The target site poses a mixed chemical problem. Two helices present aromatic rings (tryptophan, phenylalanine, histidine) and greasy side chains (valine, proline, isoleucine), but polar serine, asparagine and glutamine sit among them, with an acidic glutamate toward one side. A short loop of cysteine, glycine and leucine lies close by. A binder has to cover the nonpolar patches without leaving the polar groups unpaired, and has to answer the acid.

The target is an HTH hxlR-type domain-containing protein from Bacteria; proteins of this family are typically DNA-binding transcription regulators. The binder is a nanobody, a single antibody domain that reaches its target through three loops, CDR1, CDR2 and CDR3. Residues are numbered sequentially along each chain, not by an antibody scheme.

Target sequence: MVIQPPKTYSCAFTFTLDKISGKWKSLVLWYLSNGTLRYSELRKHLAPITQKMLTQTLRELEADALIVRTVYPVVPPKVEYSLTPSAQKLVPIFHMLQEWGIEVGGELGVITACGLKK

Starting binder sequence: QVQLVESGGGLVQAEGSLRLSCLVSGDISIIYAAGWYRQAPGKQREFVARIYSNGLTEYADSVRGRFTISKDNSKKTLYLQMGSLQPEDTAVYYCRLLSDRIYWGQGTQVTVSS

In silico complex, binder last:
């Protein structure tokens, strides 16, 4: 067995982008910042995301230990997603991004709504 | 139509305690973060405490260990428990919500006498 050196990053910000960059990853983490959601609830929030894209996005976030997938033994099976403790530390950061968007997007008159779809 | 109404301010002796409340009324979407800011005469408004939707809290260094922010979602109320109050805590305290936009309350005066 050959042990490879771990991937390194020239900048901590580059590491962050490698883990959370992209429209769908960031949006999944954003919606989960407000609590645990089922797959169908995530898909509703992220429309028009395809099922294939959402499944792939969740798989990648789980592999990076940013979300937890919980399966409850009921019929039909209940599957929920929530942020890991490490990803919970991103919540204040996402809200800072939201504040920037409110200020800049608000000045441009392009913000209509931001909230959880039920 | 969203309104933030602060209450619980007043005059208190040094080392005393106060509990501020901020009642949120109206049709508001999810609250992503809620907090308290304060402004002393002749100074800029400064951050005091914040609570995020996931329960994480942040405090200004000057109040850490003395103030506690909390919320009661069923009552739509944000709280600031202020202990070990000092004259330098004298200010108008404002409630702030981050939701679909940023909302501010009208402020409540806190005066700490020595």
């Amino acid at each position: 067995m050959v042990i490879q050196p771990p991937k390194t990053y020239s900048c901590a910000f580059t590491f962050t982008l490698d883990k959370i960059s992209g429209k769908w990853k960031s949006l999944v983490l954003w919606y989960l910042s407000n609590g645990t959601l089922r797959y169908s609830e995530l898909r509703k929030h992220l429309a028009p995301i395809t099922q294939k894209m959402l499944t792939q996005t969740l798989r990648e976030l789980e592999a990076d230990a940013l979300i937890v997938r919980t399966v409850y033994p009921v019929v039909p099976p209940k599957v929920e997603y929530s942020l890991t403790p490490s990803a919970q530390k991103l919540v204040p950061i996402f809200h800072m991004l939201q504040e920037w968007g409110i200020e800049v997007g608000g000045e441009l008159g392009v913000i209509t709504a931001c909230g959880l779809k039920k | 139509q969203v309104q933030l109404v602060e209450s619980g301010g007043g005059l208190v002796q040094a080392e005393g305690s106060l509990r501020l409340s901020c009642l949120v009324s109206g049709d508001i979407s999810i609250i992503y973060a809620a907090g308290w800011y304060r402004q002393a005469p002749g100074k800029q408004r400064e951050f005091v405490a914040r609570i995020y939707s996931n329960g994480l809290t942040e405090y200004a260094d000057s109040v850490r260990g003395r103030f506690t922010i909390s919320k009661d979602n069923s009552k739509k109320t944000l709280y600031l428990q202020m202990g070990s109050l000092q004259p330098e805590d004298t200010a108008v305290y404002y409630c702030r919500l981050l939701s679909d936009r940023i909302y501010w309350g009208q402020g409540t005066q806190v005066t700490v006498s020595s």

Everything below, structures and outcomes alike, was computed by comparing interface scores from a structure prediction model; nothing was measured.

In the starting model, CDR1 of the binder placed Ile30 and Tyr32 near the target's Trp30, Asn34, His95 and Leu116. CDR2 ran along the target's Ser33, Gln88, Val91, Pro92 and His95, and CDR3 reached the target's His95, Gln98 and Glu99. This was the first baseline. Each round swapped a few binder residues in the current baseline.

## Round 1: S53G, L56D, S99T

In CDR2, the binder's Ser53 hydrogen-bonded to the target's Asn34 and to the backbone of Ser33, while Leu56 rested against the target's Pro92. In CDR3, Ser99 used its own backbone to hydrogen-bond the target's Gln98.

The complex between the target and the S53G, L56D, S99T variant was predicted to bind less tightly than the baseline, which stayed unchanged. The model offered no reliable placement for the new residues. A likely contributor is L56D, which would set a charged group beside nonpolar Pro92.

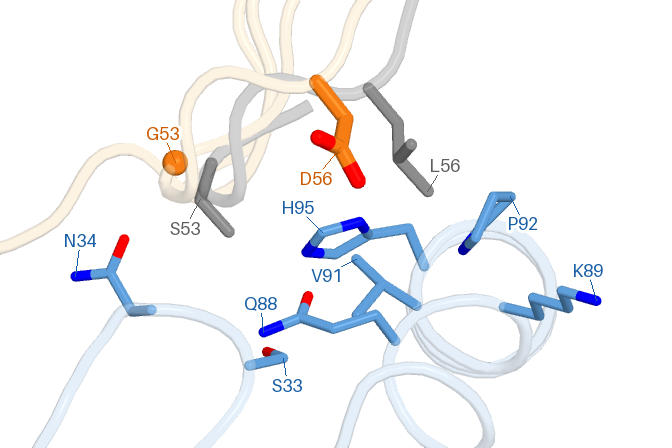
S53G and L56D in close-up, with the old side chains gray, the new ones orange and target residues including Ser33, Asn34 and Pro92 blue. In every panel, a dashed line is a polar contact in that particular model; a bond that most other predictions lack is treated as absent in the text.

## Round 2: Y32A, Y52D, S99G

The binder's Tyr32 lay against the target's Trp30, Asn34, His95 and Gln98, and also hydrogen-bonded to His95 through its backbone and to the backbone of Gly115 through its side chain. Tyr52 covered the target's Pro92 and His95. Ser99 kept its backbone bond to Gln98.

Flagging Y32A, Y52D, S99G — probably looser than the baseline, so none of the swaps was kept. No new contacts could be read with confidence. One plausible reason is that Y52D traded an aromatic ring for a small, charged group next to Pro92.

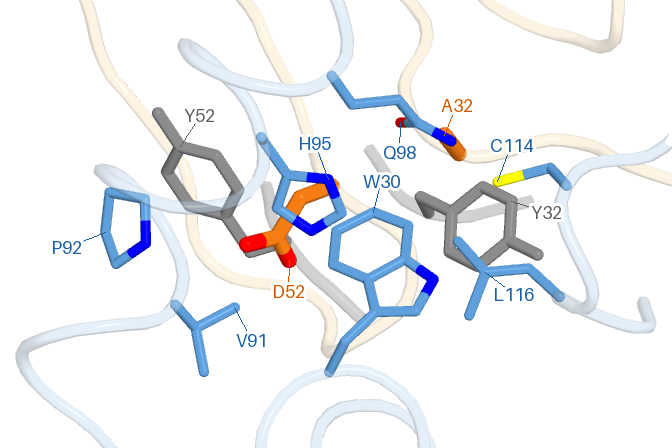
Y32A and Y52D in close-up, with target residues including Trp30, Pro92, His95 and Gln98.

## Round 3: Y32H, S53G, R96H

Tyr32 and Ser53 came up again, with the contacts already described. The third position was new: in CDR3, the binder's Arg96 formed a salt bridge with the target's Glu99.

Probably, Y32H, S53G, R96H left the binder binding the target less tightly, and the baseline stood. The variant's interface was not modelled clearly enough to trace. R96H may have contributed, since histidine is mostly uncharged at neutral pH and so a weaker partner for Glu99.

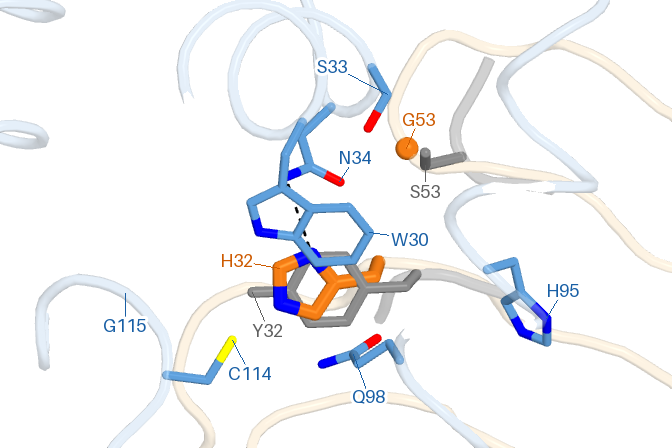
Y32H and S53G in close-up, with target residues including Trp30, Ser33, Asn34 and His95.

## Round 4: Y52L, S53R, N54E

This round swapped three neighbors in CDR2. Tyr52 covered the target's Pro92 and His95, and Ser53 bonded to Asn34 and the Ser33 backbone. Asn54 hydrogen-bonded to both the side chain and the backbone of the target's Gln88 and touched Val91.

The complex between the target and the Y52L, S53R, N54E variant was expected to bind less tightly than the baseline, which was retained. The new side chains had no dependable pose. N54E may have hurt by replacing a neutral amide with a longer, negatively charged group.

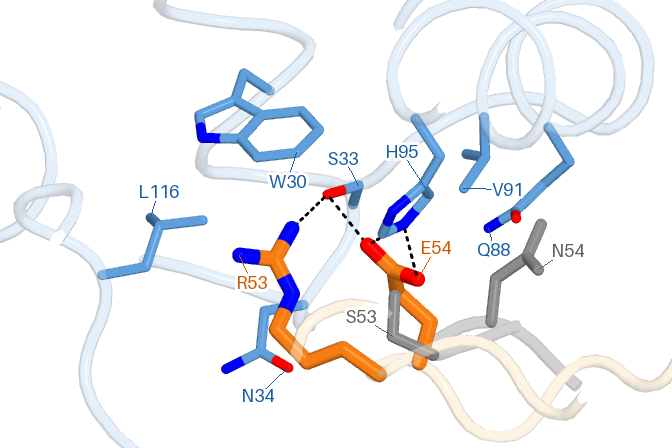
S53R and N54E in close-up, with target residues including Ser33, Asn34, Gln88 and Val91.

## Round 5: I30V, Y32M, L98N

The binder's Ile30 touched the target's Asn34 and Leu116. Tyr32 held its broad set of contacts in CDR1, and Leu98 in CDR3 lay against the target's His95, Gln98 and Glu99.

Flagging I30V, Y32M, L98N — probably indistinguishable from the baseline, which was kept. Here the model did show a pose, and it had shifted. Val30 moved to the target's Trp30 and Tyr31, Met32 touched Trp30, Ser33 and His95, and Asn98 hydrogen-bonded to His95 and Glu99. The binder's Ala33 and Arg50 gained contact with His95, while Ser53 lost its bond to Asn34. The gains and losses probably offset one another.

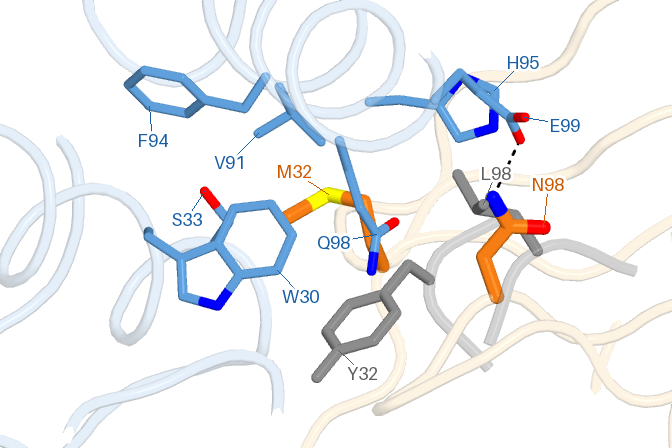
Y32M and L98N in close-up, with target residues including Trp30, Ser33, His95 and Glu99.

## Round 6: Y52F, S53N, N54Y

The same CDR2 stretch was swapped again: Tyr52 over Pro92 and His95, Ser53 bonded to Asn34 and the Ser33 backbone, and Asn54 bonded to Gln88 and touching Val91.

Probably, Y52F, S53N, N54Y left the binder binding the target less tightly, so the baseline did not move. No confident contacts emerged for the variant. Phenylalanine keeps the ring at 52, so a likelier cost is N54Y, which gives up the amide that served Gln88.

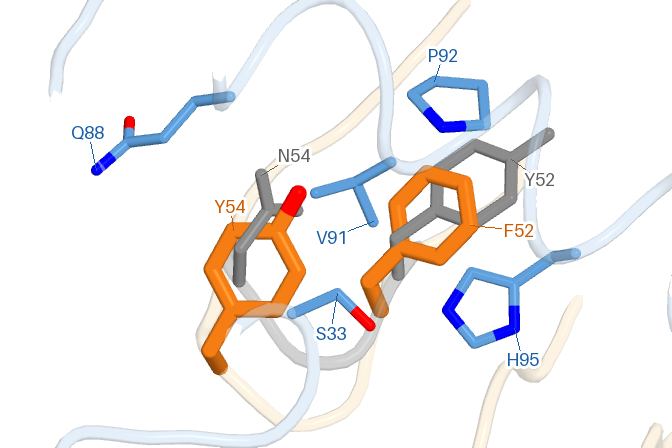
Y52F and N54Y in close-up, with target residues including Gln88, Val91, Pro92 and His95.

## Round 7: L56S, D100S

Leu56 rested against the target's Pro92. Asp100, in CDR3, made only slight contact with the target's Ile102 and Cys114.

The complex between the target and the L56S, D100S variant was predicted to bind less tightly than the baseline, which carried on as before. The placement of both serines was uncertain. L56S is the more natural suspect, because serine offers Pro92 much less nonpolar surface than leucine.

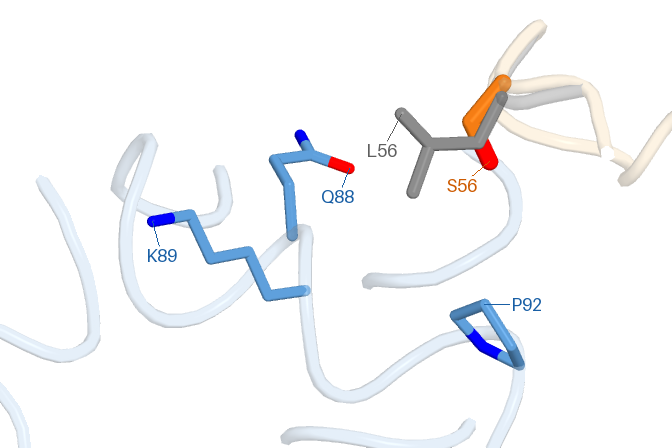
L56S in close-up, the variant laid onto the earlier design's pose, with target residues Gln88, Lys89 and Pro92.

## Round 8: L56D, R96Y

This round paired the contact between Leu56 and the target's Pro92 with the salt bridge between Arg96 and the target's Glu99.

Flagging L56D, R96Y — probably looser than the baseline, and neither swap was adopted. The model could not settle the new contacts. Tyrosine carries no positive charge, so the salt bridge to Glu99 was presumably lost, though L56D may have added its own cost.

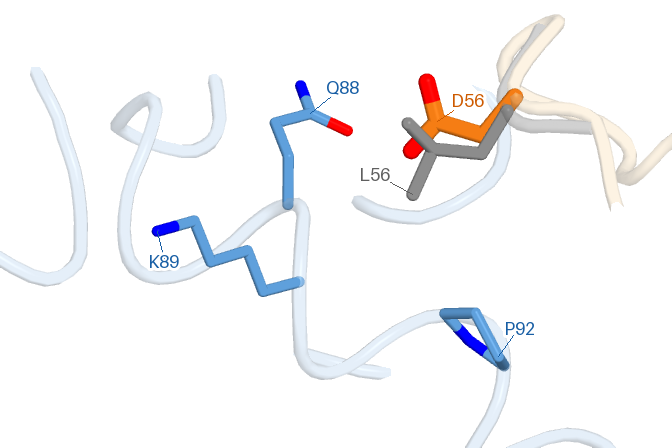
L56D in close-up, the variant laid onto the earlier design's pose, with target residues Gln88, Lys89 and Pro92.

## Round 9: Y32L, N54Q, D100M

Tyr32 held its contacts with the target's Trp30, Asn34, His95, Gln98 and Gly115, Asn54 bonded to Gln88, and Asp100 sat lightly near Ile102 and Cys114.

Probably, Y32L, N54Q, D100M left the binder binding the target less tightly, and the baseline remained in place. The variant gave no pose worth interpreting. Glutamine keeps the amide of asparagine but is longer, so side-chain length may matter at position 54.

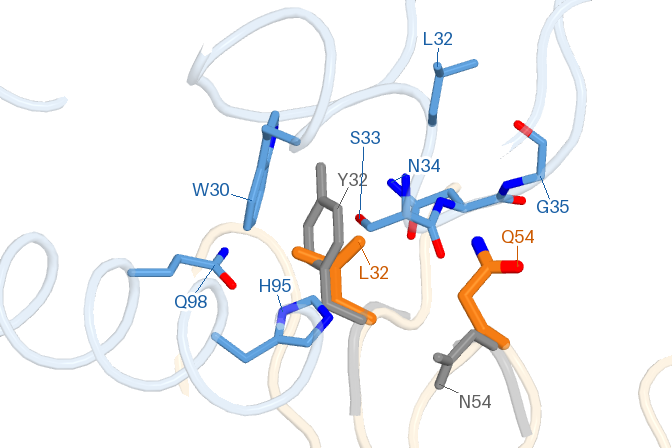
Y32L and N54Q in close-up, the variant laid onto the earlier design's pose, with target residues including Trp30, Asn34, His95 and Gln98.

## Round 10: N54D, R96N, R101W

Asn54 bonded to the target's Gln88, and Arg96 paired with the target's Glu99. Arg101, in CDR3, only grazed the target's Ile102.

The complex between the target and the N54D, R96N, R101W variant was modelled as binding less tightly than the baseline, which was kept. Again the new contacts were unclear. R96N removes the positive charge facing Glu99, which is a reasonable part of the explanation.

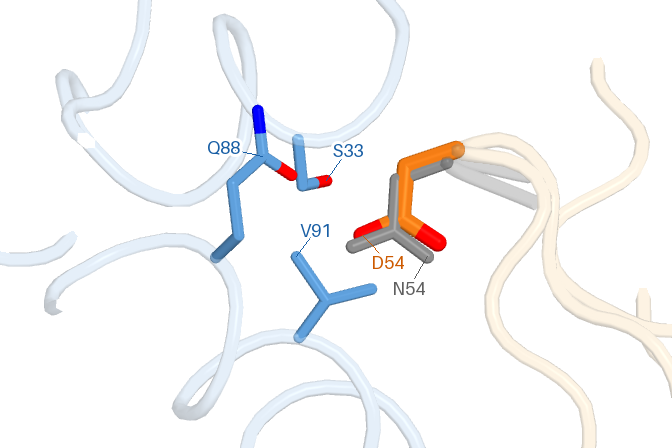
N54D in close-up, the variant laid onto the earlier design's pose, with target residues Ser33, Gln88 and Val91.

## Round 11: I30T, I31N, L98V

Ile30 touched the target's Asn34 and Leu116, and Leu98 lay against His95, Gln98 and Glu99. Between them in type but not in role, the binder's Ile31 had no steady contact with the target.

Flagging I30T, I31N, L98V — probably far tighter than the baseline, so all three swaps were carried forward. Thr30 hydrogen-bonded to the target's Asn34 through both backbone and side chain. Asn31 bonded to Ser33 and to the backbone of Trp30, and touched Trp30 and Asn34. Val98 kept only Glu99. Ala33 gained contact with His95 and Ser53 a bond to it, while Tyr32 no longer lay against Trp30, Asn34 or His95. Polar side chains probably suited this polar stretch better than isoleucine did, but the round cannot say which swap mattered most.

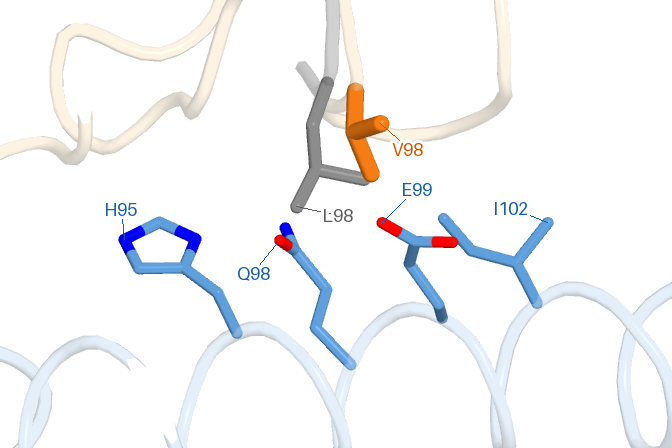
L98V in close-up, with target residues His95, Gln98, Glu99 and Ile102.

## Round 12: I28L, T30Y, D100L

In the new baseline, Ile28 made no steady contact, Thr30 bonded to the target's Asn34, and Asp100 brushed Ile102.

Probably, I28L, T30Y, D100L left the binder binding the target just as tightly, and the baseline was not replaced. Leu28 still had no steady contact. Tyr30 exchanged the bonds to Asn34 for a hydrogen bond to the target's Trp30 and contact with Trp30 and Cys114. Leu100 sat lightly near Gln98, Ile102, Cys114 and Leu116. The new contacts of Tyr30 may simply have made up for those it lost.

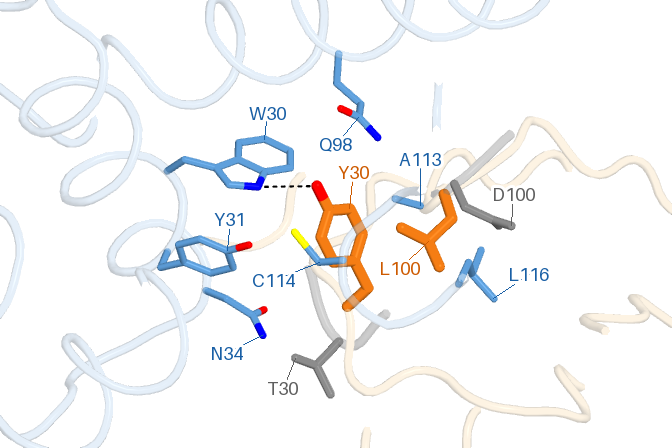
T30Y and D100L in close-up, with target residues including Trp30, Asn34, Cys114 and Leu116.

## Round 13: A33S, V98L

Ala33 touched the target's His95, and Val98 touched the target's Glu99.

The complex between the target and the A33S, V98L variant was predicted to bind as tightly as the baseline, which stayed. Ser33 still met His95, and Leu98 reached His95, Glu99 and Ile102. Elsewhere, Thr30 exchanged its backbone bond to Asn34 for contact with Cys114. Asn31 gained a backbone bond to Gln98 but lost its bond to Ser33, and the binder's Ile102 lost contact with the target's Ile102. The larger leucine's extra reach was probably balanced by these losses.

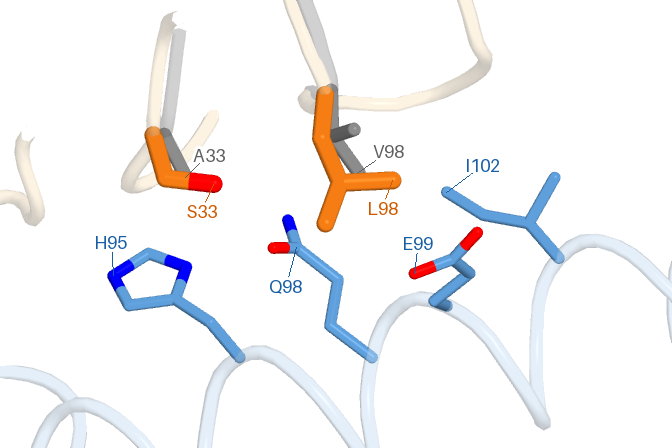
A33S and V98L in close-up, with target residues His95, Gln98, Glu99 and Ile102.

## Round 14: S29V, S53W

Ser29 had no steady contact with the target, while Ser53 hydrogen-bonded to the target's Ser33 and His95.

Flagging S29V, S53W — probably tighter than the baseline, and by a clear margin, so both swaps were carried forward. Trp53 spread over the target's Trp30, Ser33, Asn34, Val91, Phe94 and His95 and still bonded to Ser33. Val29 came only loosely near Cys114, Gly115 and Leu116. Asn31 gained a backbone bond to Gln98, Arg50 met His95 and Tyr52 reached Val91, while Thr30 lost its backbone bond to Asn34. The large aromatic surface of Trp53 is the likelier source of the gain, although the two swaps were not separated.

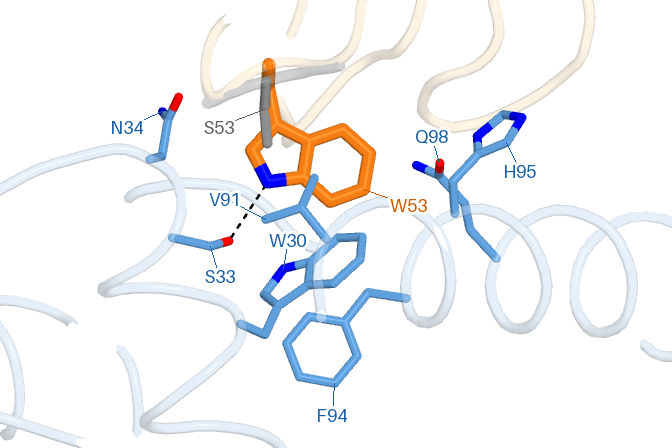
S53W in close-up, with target residues including Trp30, Ser33, Val91, Phe94 and His95.

## Round 15: A34M, D100E

Ala34 made no steady contact with the target, and Asp100 only brushed the target's Ile102.

Probably, A34M, D100E left the binder binding the target just as tightly, so the baseline held. Met34 still made no steady contact, and Glu100 brushed Ile102 as before. Little changed at the interface, which fits the result.

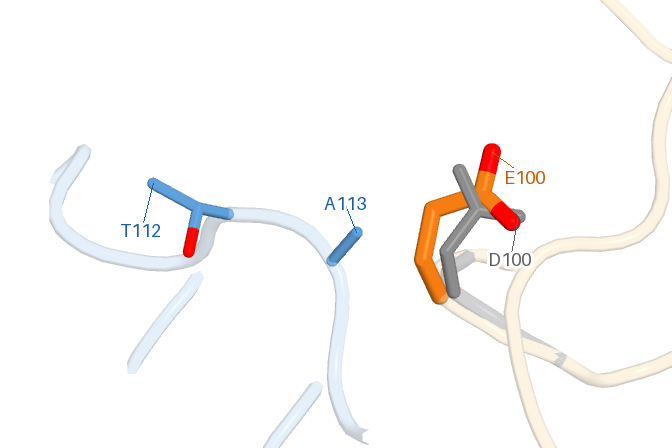
D100E in close-up, with target residues Thr112 and Ala113.

## Round 16: L56I, R96K, D100E

Leu56 lay against the target's Pro92, Arg96 held its salt bridge to Glu99, and Asp100 brushed Ile102.

The complex between the target and the L56I, R96K, D100E variant was expected to bind less tightly than the baseline, which was retained. All three new residues kept the contacts of the old ones. The losses lay elsewhere: Arg50 no longer met His95, and the backbone of Ser99 no longer bonded to Gln98. Why these conservative swaps should cause that is not clear from the contacts.

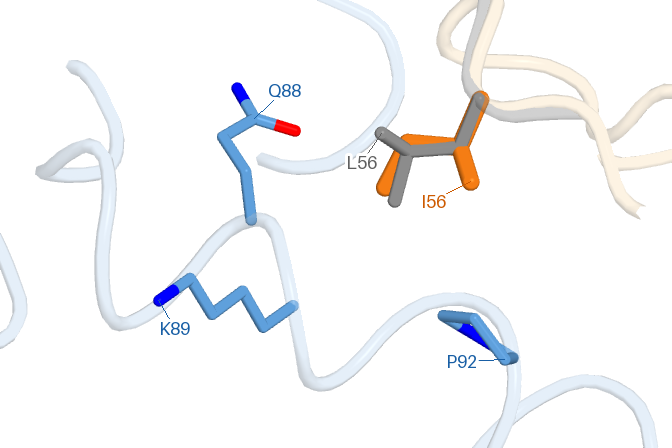
L56I in close-up, with target residues Gln88, Lys89 and Pro92.

## Round 17: R50H, Y52A, L56I

Arg50 touched the target's His95, Tyr52 covered Val91, Pro92 and His95, and Leu56 rested against Pro92.

Flagging R50H, Y52A, L56I — probably far looser than the baseline, and none was kept. The model gave no reliable contacts for the variant. Y52A probably contributed, since alanine is far too small to replace the tyrosine ring.

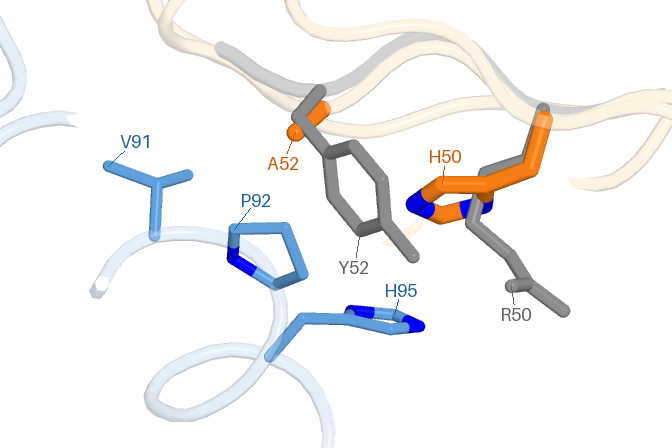
R50H and Y52A in close-up, the variant laid onto the earlier design's pose, with target residues Val91, Pro92 and His95.

## The final design

The best design overall was the baseline set in Round 14. It differs from the start by S29V, I30T, I31N, S53W and L98V, and was predicted to bind far more tightly than the start, through an interface modelled with moderate confidence.

Final binder sequence: QVQLVESGGGLVQAEGSLRLSCLVSGDIVTNYAAGWYRQAPGKQREFVARIYWNGLTEYADSVRGRFTISKDNSKKTLYLQMGSLQPEDTAVYYCRLVSDRIYWGQGTQVTVSS

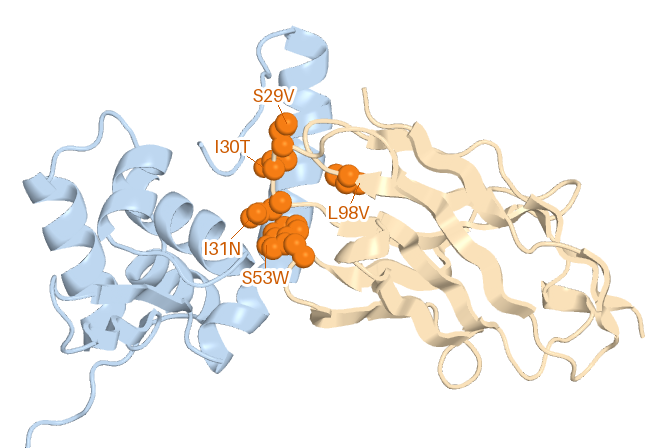
The whole final complex, with the target pale blue, the binder pale orange and the side chains that differ from the start shown as orange spheres.

## What this target wants from a binder

The predictions favor a CDR2 that supplies most of the nonpolar cover. A large aromatic at 53 suited the patch formed by the target's Trp30, Val91, Phe94 and His95, whereas glycine, arginine and asparagine there all appeared in weaker variants. Tyrosine looks worth keeping at 52, against Val91, Pro92 and His95, and leucine at 56, against Pro92. Acids, small side chains and even close relatives at these two positions came only in losing company, though always alongside other swaps.

Asn54 is best left alone. Acids, a longer amide and an aromatic all coincided with weaker predicted binding, which suggests that its bonds to Gln88 depend on both its size and its neutral amide.

In CDR1, the predictions favor a polar residue at 31, where asparagine meets Trp30 and Ser33, though it was tried only once and in company. Position 30 seems more flexible, since threonine and tyrosine scored alike in the later background. Tyr32 tolerated methionine in one mixed variant, but alanine, histidine and leucine all came with losses.

In CDR3, a positive charge at 96 suits the target's Glu99, with arginine the safest choice. Position 98 accepts valine or leucine, and Ser99 is worth keeping for its backbone bond to Gln98. Position 100 touches little and offers little to gain. Above all, the predictions warn against placing charge beside Pro92, or taking it away from opposite Glu99.